User: The target is a LuxR C-terminal-related transcriptional regulator from Hyphomicrobiales.

Target sequence: MRHLRQMLRLAASGTSSREIAVVLGIARSTVQDNLQRAAAVGLNWPLPGDLTDDALESKLFARNGIKQGTRRRV

Starting antibody Fv: VH: EVQLVQSGAEVKKPGESLKISCKGSGYSFTGSLISWVRQMPGKGLEWMGFIFPGDSETNYAPSFQGQVTISADKSISTAYLQWSSLKASDTAMYYCARRKASFTGKRSVSWGQGTLVTVSS VL: DIQMTQSPSSLSASVGDRVTITCRASQSVFDSLAWYQQKPGKAPKLLIYAADTLQSGVPSRFSGSGSGTDFTLTISSLQPEDFATYYCQQNGPLTYTFGQGTKVEIK

Backbone model:
């Protein structure tokens, strides 16, 4: 997800999902979903200092996208 | 319960330095956004700046940039506002305010009781 | 720099009146707007955030509306305890800005 880190920073300062959507050029529903995913996996602002953009994306989508009973590849 | 307790009133002379504090309890200090707000006698509220204590990122209103320093000490859950050289025009009530640096959910803002700073010769 | 202008600067009203306060931003702030109440000698209290969302514990006679540049705080039936000064605040990503305030006096 492009701009995940920026989305979380904007939300942390109180910027609305509507404004975030306009600023980042993405759907408001996508903003709301991504913010809920971040909260659900226990992330808070600031993010851990070693959390890369790729790791952040995996954390938000791998946890919610893993089917029950499917062995994790790696 | 969330509480912000500010340091006591100050009477200072122009040119003196000052550092006032805002100590929080009942919440995650590093998961917060702390603002400082000035209110000159008989005047409205002015937002001065905020800090994310978790990573020390600060942002200032243009009129306060370079005039004050906002900082935090995570080990004692305390935010600070400081002047290197006070002016008579710095006479005001100073509030700290805390919000949760969260991504979703209801907003909650807690305020300190205020610190009166009087600068006179 | 975003400026917030409130109208009126002050007003007097009777208990039971409908009171409307407006706030205009110098540029769009979307719905990133809060309303605060401040009574003499007290710290401000958050009433409304995200333009129209009522803060927990705030009476339902308070409501907010608007988006973009024009916002309104409404008190549907003014009560004696609503004597206060009201401030709008834009909550932008980098900086916040208060309006100059509206003093509400009870006749």
């Amino acid at each position: 997800m492009r701009h995940l880190r920026q989305m979380l920073r904007l939300a942390a300062s109180g910027t609305s999902s509507r404004e975030i959507a306009v600023v980042l050029g993405i759907a408001r529903s996508t903003v709301q979903d991504n913010l809920q995913r971040a909260a659900a996996v226990g992330l808070n602002w600031p993010l851990p200092g070693d959390l890369t953009d790729d790791a952040l994306e995996s954390k938000l989508f791998a946890r919610n996208g893993i089917k029950q009973g499917t062995r994790r590849r790696v | 319960e969330v509480q912000l307790v500010q340091s006591g009133a100050e009477v200072k002379k122009p040119g003196e330095s000052l550092k006032i504090s805002c100590k929080g309890s009942g919440y995650s200090f590093t998961g917060s956004l702390i603002s400082w707000v000035r209110q000159m006698p008989g005047k409205g509220l002015e937002w001065m700046g905020f800090i994310f204590p978790g990573d020390s990122e600060t942002n200032y209103a243009p009129s306060f940039q370079g005039q004050v320093t906002i900082s935090a000490d995570k080990s004692i859950s305390t935010a600070y506002l400081q002047w290197s050289s006070l002016k008579a025009s710095d006479t005001a009530m100073y509030y700290c305010a805390r919000r949760k640096a969260s991504f979703t959910g209801k907003r909650s803002v807690s305020w300190g009781q205020g610190t009166l700073v009087t600068v006179s010769s | 720099d975003i400026q917030m202008t409130q109208s009126p600067s002050s007003l007097s009203a009777s208990v039971g009146d409908r009171v409307t306060i407006t706030c205009r931003a110098s540029q769009s702030v979307f719905d990133s707007l809060a309303w605060y109440q401040q009574k003499p000698g007290k710290a401000p209290k958050l009433l409304i955030y995200a333009a129209d969302t009522l803060q927990s514990g705030v009476p339902s006679r308070f409501s907010g509306s608007g988006s973009g540049t024009d916002f309104t705080l409404t008190i549907s039936s003014l009560q004696p305890e609503d004597f206060a000064t009201y401030y709008c605040q834009q909550n932008g990503p980098l900086t916040y800005t208060f309006g100059q305030g509206t003093k509400v006096e009870i006749k």

Model: Every structure and outcome here is predicted, and none comes from measurement.

User: Numbering sequentially along the heavy chain (HC) and light chain (LC), what does HC threonine 104 to tyrosine do?

Model: HC Thr104, in CDR-H3, rests against target Leu35 and Gln36. The mutation is predicted to be deleterious, so the starting design remains the current lead. No reliable pose emerges, though the ring may be too bulky beside this target helix.

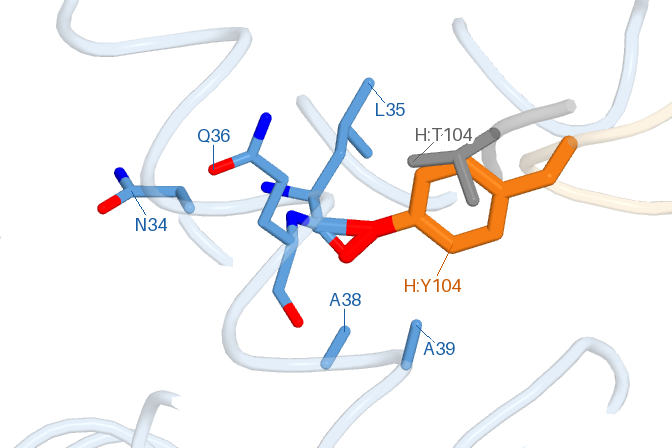
HC threonine 104 to tyrosine near target Leu35 and Gln36, with the old side chain gray, the new one orange and target residues blue. Here and below, any dashes link polar atoms that lie close in one sampled model; only those that persist from model to model count as bonds in the text.

User: And HC glycine 31 to glutamine?

Model: This CDR-H1 glycine only grazes target Trp45. The design comes out ahead in the prediction and becomes the current lead. HC Gln31 lies against target Asn44, and HC Phe50 gains contact with target Ser13. The added side chain probably reaches loop surface that glycine leaves uncovered.

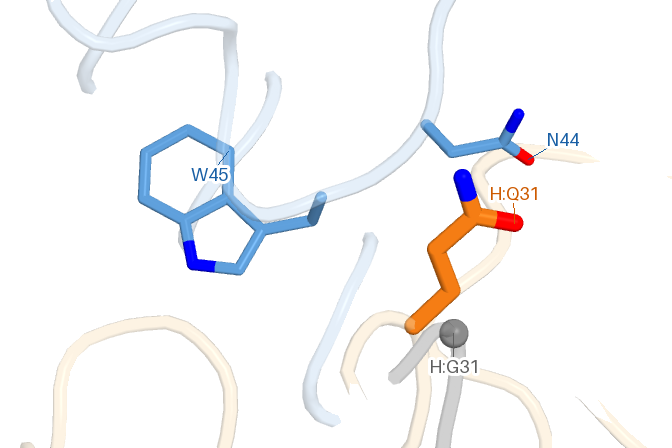
HC glycine 31 to glutamine, with target Asn44 and Trp45.

User: What about LC aspartate 31 to glutamate?

Model: LC Asp31, in CDR-L1, hydrogen-bonds to target Ser16. Glutamate gives a poorer predicted binder. It forms a salt bridge with target Arg18 instead. Despite some gains elsewhere, LC Pro93 loses its hold on target Arg9, Leu10 and Ser13, suggesting that the longer side chain shifts the light chain.

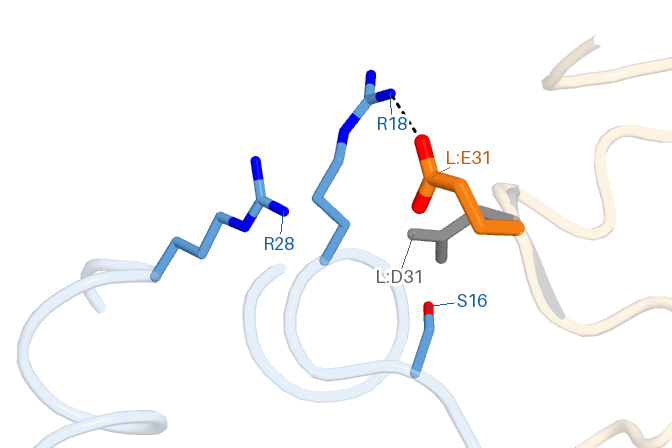
LC aspartate 31 to glutamate, with target Ser16, Arg18 and Arg28.

User: And LC aspartate 31 to threonine?

Model: This replaces the same partner of target Ser16, and the design falls far behind in the prediction. Its pose is uncertain. A branched, uncharged residue may suit this spot near target Arg18 less well than a short acid.

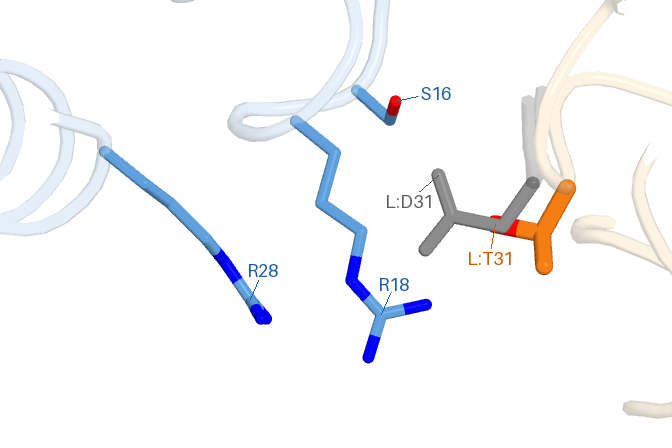
LC aspartate 31 to threonine, with target Ser16, Arg18 and Arg28.

User: How does LC serine 32 to lysine fare?

Model: This CDR-L1 serine hydrogen-bonds to target Glu19 and Ser16, including the latter's backbone. The mutation is predicted to be strongly deleterious. Lysine makes a salt bridge with Glu19, but the Ser16 bonds disappear and heavy-chain contacts rearrange. Charge pairing apparently cannot replace serine's close fit.

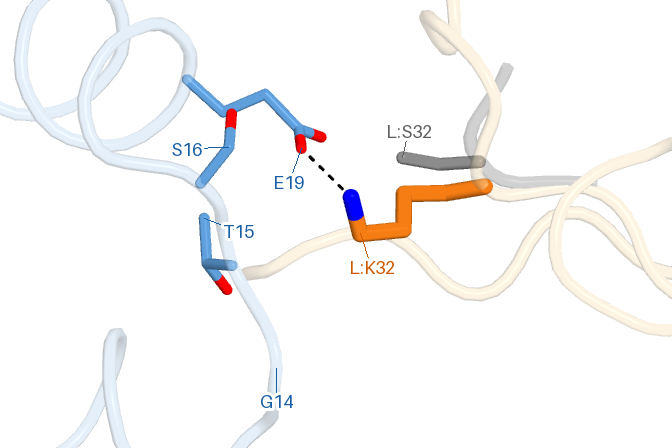
LC serine 32 to lysine near target Ser16 and Glu19, with the old binder overlaid on the new pose.

User: What about HC serine 102 to isoleucine?

Model: HC Ser102, in CDR-H3, only brushes target Ala11 and Ala12. The design comes out behind in the prediction. Isoleucine engages them no better, while LC Pro93 loses contact with target Arg9, Leu10 and Ser13. The added bulk may disturb how the antibody sits.

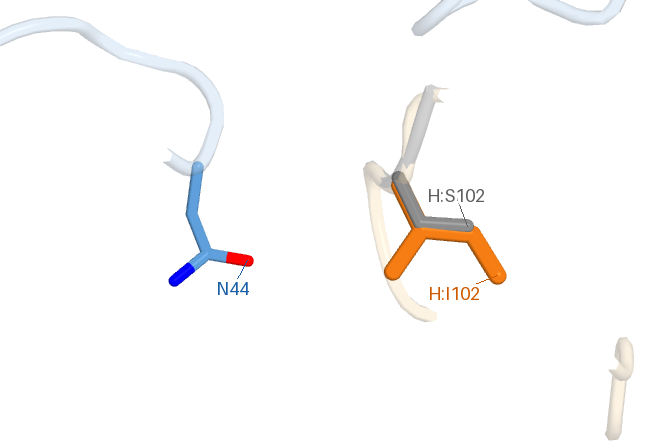
HC serine 102 to isoleucine, with target Asn44.

User: And HC glycine 54 to glutamate?

Model: This CDR-H2 glycine lightly touches target Pro46. The result is a much poorer predicted binder, with no dependable pose to explain why. The loop may need glycine's backbone freedom, or tolerate another acid poorly beside HC Asp55.

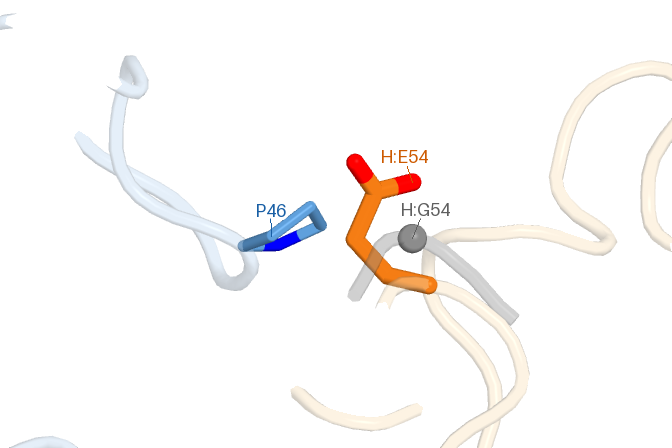
HC glycine 54 to glutamate, with target Pro46.

User: What does LC phenylalanine 30 to tyrosine do?

Model: This CDR-L1 ring lies against target Arg18, Glu19 and Val22. The mutation is predicted to be neutral and is not kept. Tyrosine still covers Glu19 and Val22, though its Arg18 contact lapses, as does that of HC Phe50 with target Ser13. Either ring seems adequate on this helix.

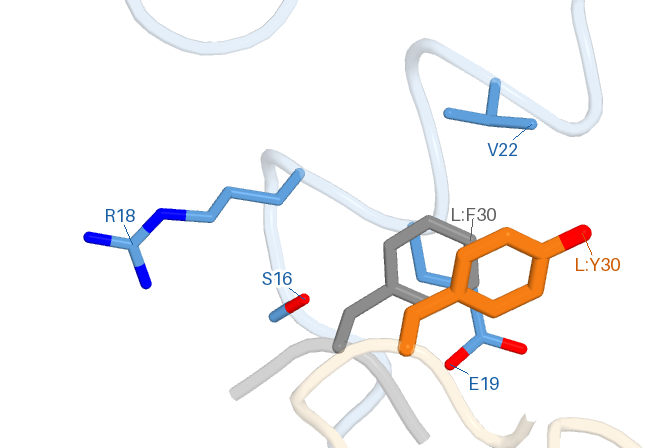
LC phenylalanine 30 to tyrosine, with target Arg18, Glu19 and Val22.

User: And HC arginine 99 to methionine?

Model: HC Arg99, in CDR-H3, hydrogen-bonds to the backbone of target Ala12. The mutation is predicted to be beneficial and joins HC Gln31 in the current lead. Methionine nestles against target Ser13. HC Lys100 gains a hydrogen bond to target Asn44, HC Phe103 trades target Trp45 for Ala39, and HC Thr104 leaves target Leu35 and Gln36. An uncharged side chain is probably easier to bury here, letting the loop resettle.

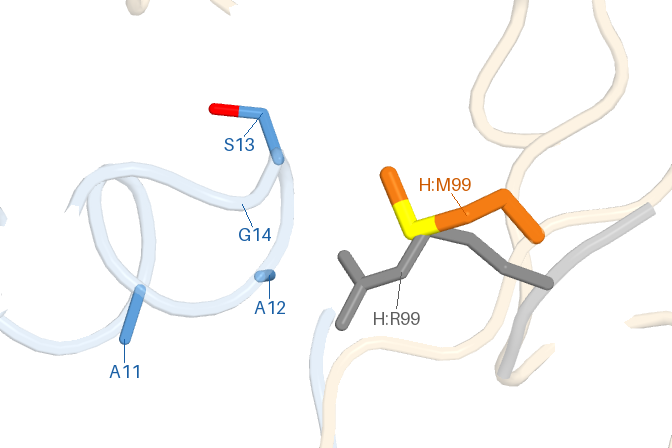
HC arginine 99 to methionine, with target Ala12 and Ser13.

User: How about HC phenylalanine 50 to tyrosine?

Model: HC Phe50, in CDR-H2, contacts target Ser13. The design comes out level in the prediction, so phenylalanine stays. Tyrosine hydrogen-bonds to target Arg9 while LC Pro93 loses its bond to that residue, so the changes may cancel.

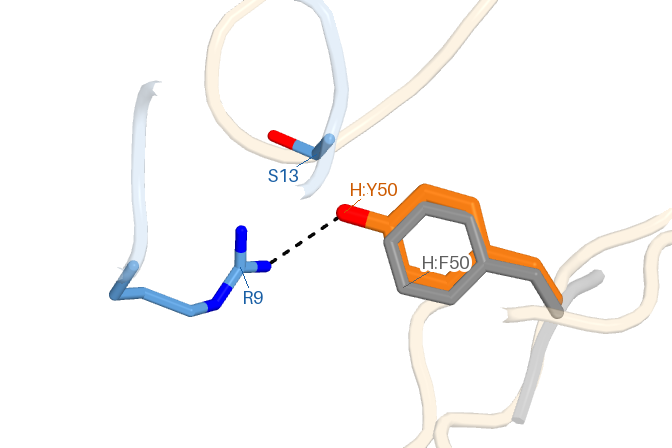
HC phenylalanine 50 to tyrosine, with target Arg9 and Ser13.

User: And HC phenylalanine 103 to isoleucine?

Model: This CDR-H3 ring sits among target Leu8, Ala11, Leu35, Ala38, Ala39, Leu43 and Asn44. Isoleucine makes a far poorer predicted binder. It reaches only Leu35 and Ala39, suggesting that this largely hydrophobic pocket needs the ring's size and shape.

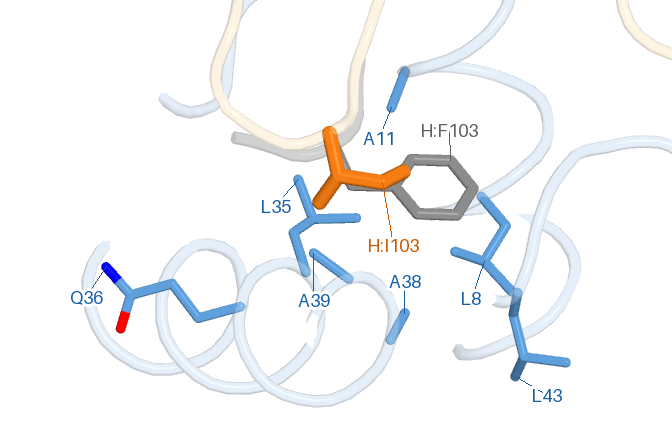
HC phenylalanine 103 to isoleucine, with target Leu8, Leu35, Ala39 and Leu43.

User: What about HC arginine 107 to tyrosine?

Model: HC Arg107, in CDR-H3, hydrogen-bonds to the backbone of target Gly14. The design trails the current lead in the prediction. Tyrosine keeps that bond and adds packing on Gly14, so the contacts do not explain the decline.

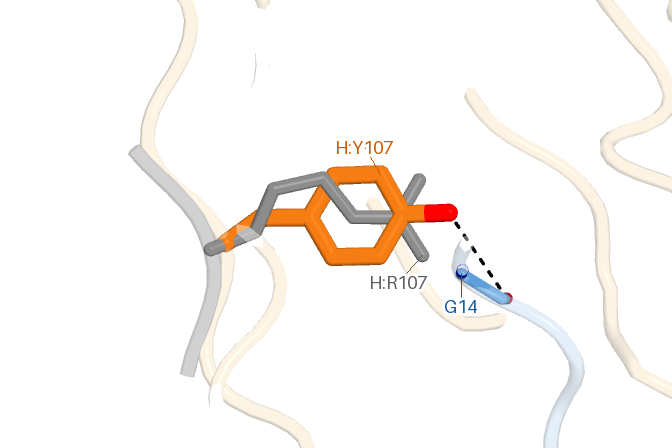
HC arginine 107 to tyrosine, with target Gly14.

User: And HC phenylalanine 52 to tryptophan?

Model: HC Phe52, in CDR-H2, spans target Arg9, Ala12, Ser13 and Trp45. The mutation is predicted to be deleterious. Tryptophan retains only Ala12 and Trp45, and HC Phe50, HC Phe103 and LC Pro93 also lose contacts. The larger ring probably crowds a snug site.

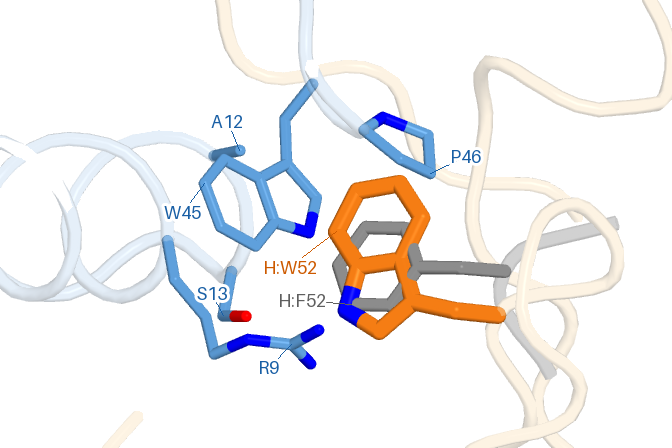
HC phenylalanine 52 to tryptophan, with target Arg9, Ala12, Ser13 and Trp45.

User: How does LC glycine 92 to glutamate fare?

Model: This CDR-L3 glycine skims target Ser13 and Thr15. The design comes out far behind in the prediction. Glutamate only grazes target Thr15 and Glu19, and neighboring LC Pro93 loses its backbone hydrogen bonds to target Arg9 and Ser13. Loop distortion or repulsion from Glu19 could be responsible.

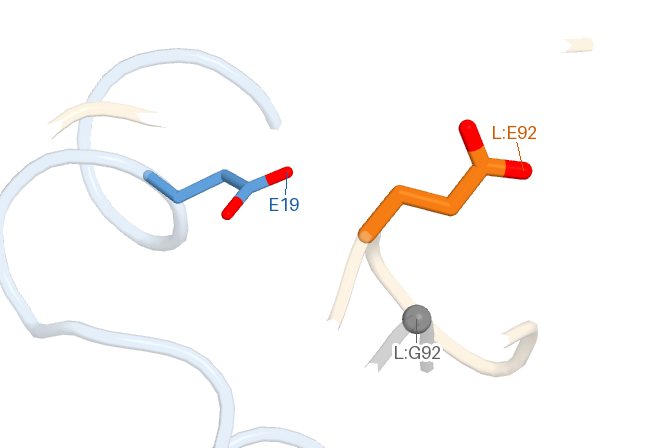
LC glycine 92 to glutamate, with target Glu19.

User: And LC aspartate 31 to glycine?

Model: In the current lead, the aspartate still bonds to target Ser16. Glycine is predicted to be strongly deleterious. No trustworthy pose results, but together with glutamate and threonine, this suggests that both aspartate's length and its carboxylate matter.

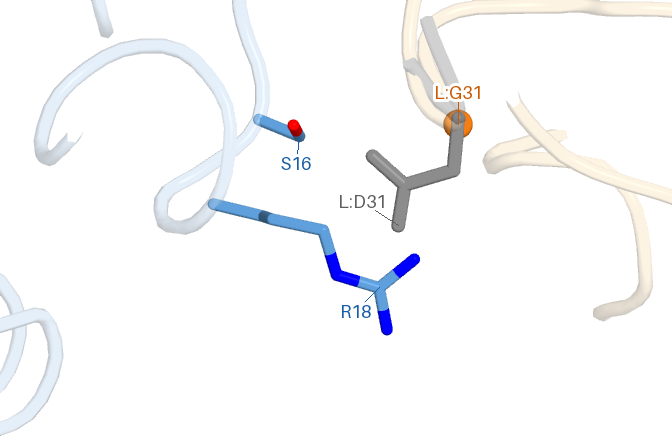
LC aspartate 31 to glycine near target Ser16 and Arg18, with the variant overlaid on the earlier design's pose.

User: What about HC threonine 30 to methionine?

Model: This CDR-H1 threonine makes glancing contact with target Trp45 and Pro46. The design is a much poorer predicted binder. Methionine stays just as peripheral, while HC Asp55 loses target Pro46 and LC Pro93 loses target Arg9 and Leu10. The harm seems indirect, and local contacts do not explain its size.

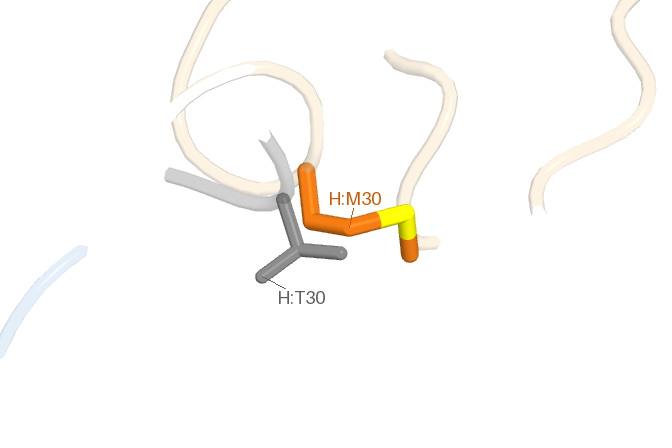
HC threonine 30 to methionine, with no target residue near enough to draw.

User: And HC arginine 107 to glycine?

Model: This removes the side chain that bonds to target Gly14, and the design lands far behind in the prediction. Glycine makes no lasting target contact, HC Lys100 loses target Asn44, and HC Phe103 exchanges target Ala11 and Ala39 for Trp45. Arginine may brace CDR-H3, a role tyrosine could partly fill.

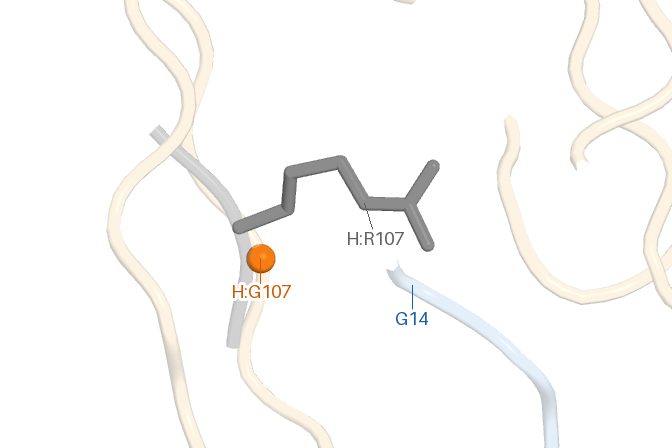
HC arginine 107 to glycine, with target Gly14.

User: Which design is best overall, and what does this target want?

Model: The best combines HC glycine 31 to glutamine with HC arginine 99 to methionine. It is a far better predicted binder than the start, with moderate confidence in its modelled interface.

Its sequences: VH: EVQLVQSGAEVKKPGESLKISCKGSGYSFTQSLISWVRQMPGKGLEWMGFIFPGDSETNYAPSFQGQVTISADKSISTAYLQWSSLKASDTAMYYCARMKASFTGKRSVSWGQGTLVTVSS VL: DIQMTQSPSSLSASVGDRVTITCRASQSVFDSLAWYQQKPGKAPKLLIYAADTLQSGVPSRFSGSGSGTDFTLTISSLQPEDFATYYCQQNGPLTYTFGQGTKVEIK

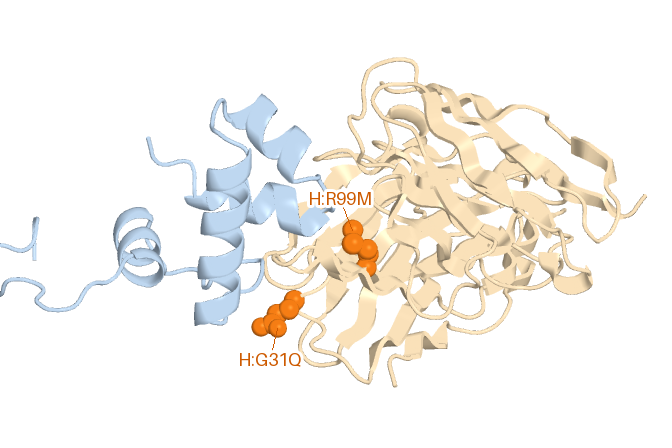
The final complex, with the target pale blue, the binder pale orange and the mutated side chains as orange spheres.

The predictions favor phenylalanine at HC 103 to fill the hydrophobic pocket, and at HC 52 to span target Arg9 through Ser13 and Trp45. They prefer uncharged methionine at HC 99 against target Ser13, and glutamine at HC 31 reaching target Asn44. The favored polar anchors are HC Arg107 on the target Gly14 backbone and the short LC Asp31 and Ser32 at target Ser16. Either phenylalanine or tyrosine serves at LC 30 and HC 50.

They disfavor glutamate in place of HC Gly54 or LC Gly92, the bulkier residues tried at HC 30, 102 and 104, and trading the short light-chain hydrogen bonds for salt bridges. Several poorer designs also loosen LC Pro93 from the target, so the predictions generally favor adding contact where it leaves that loop seated.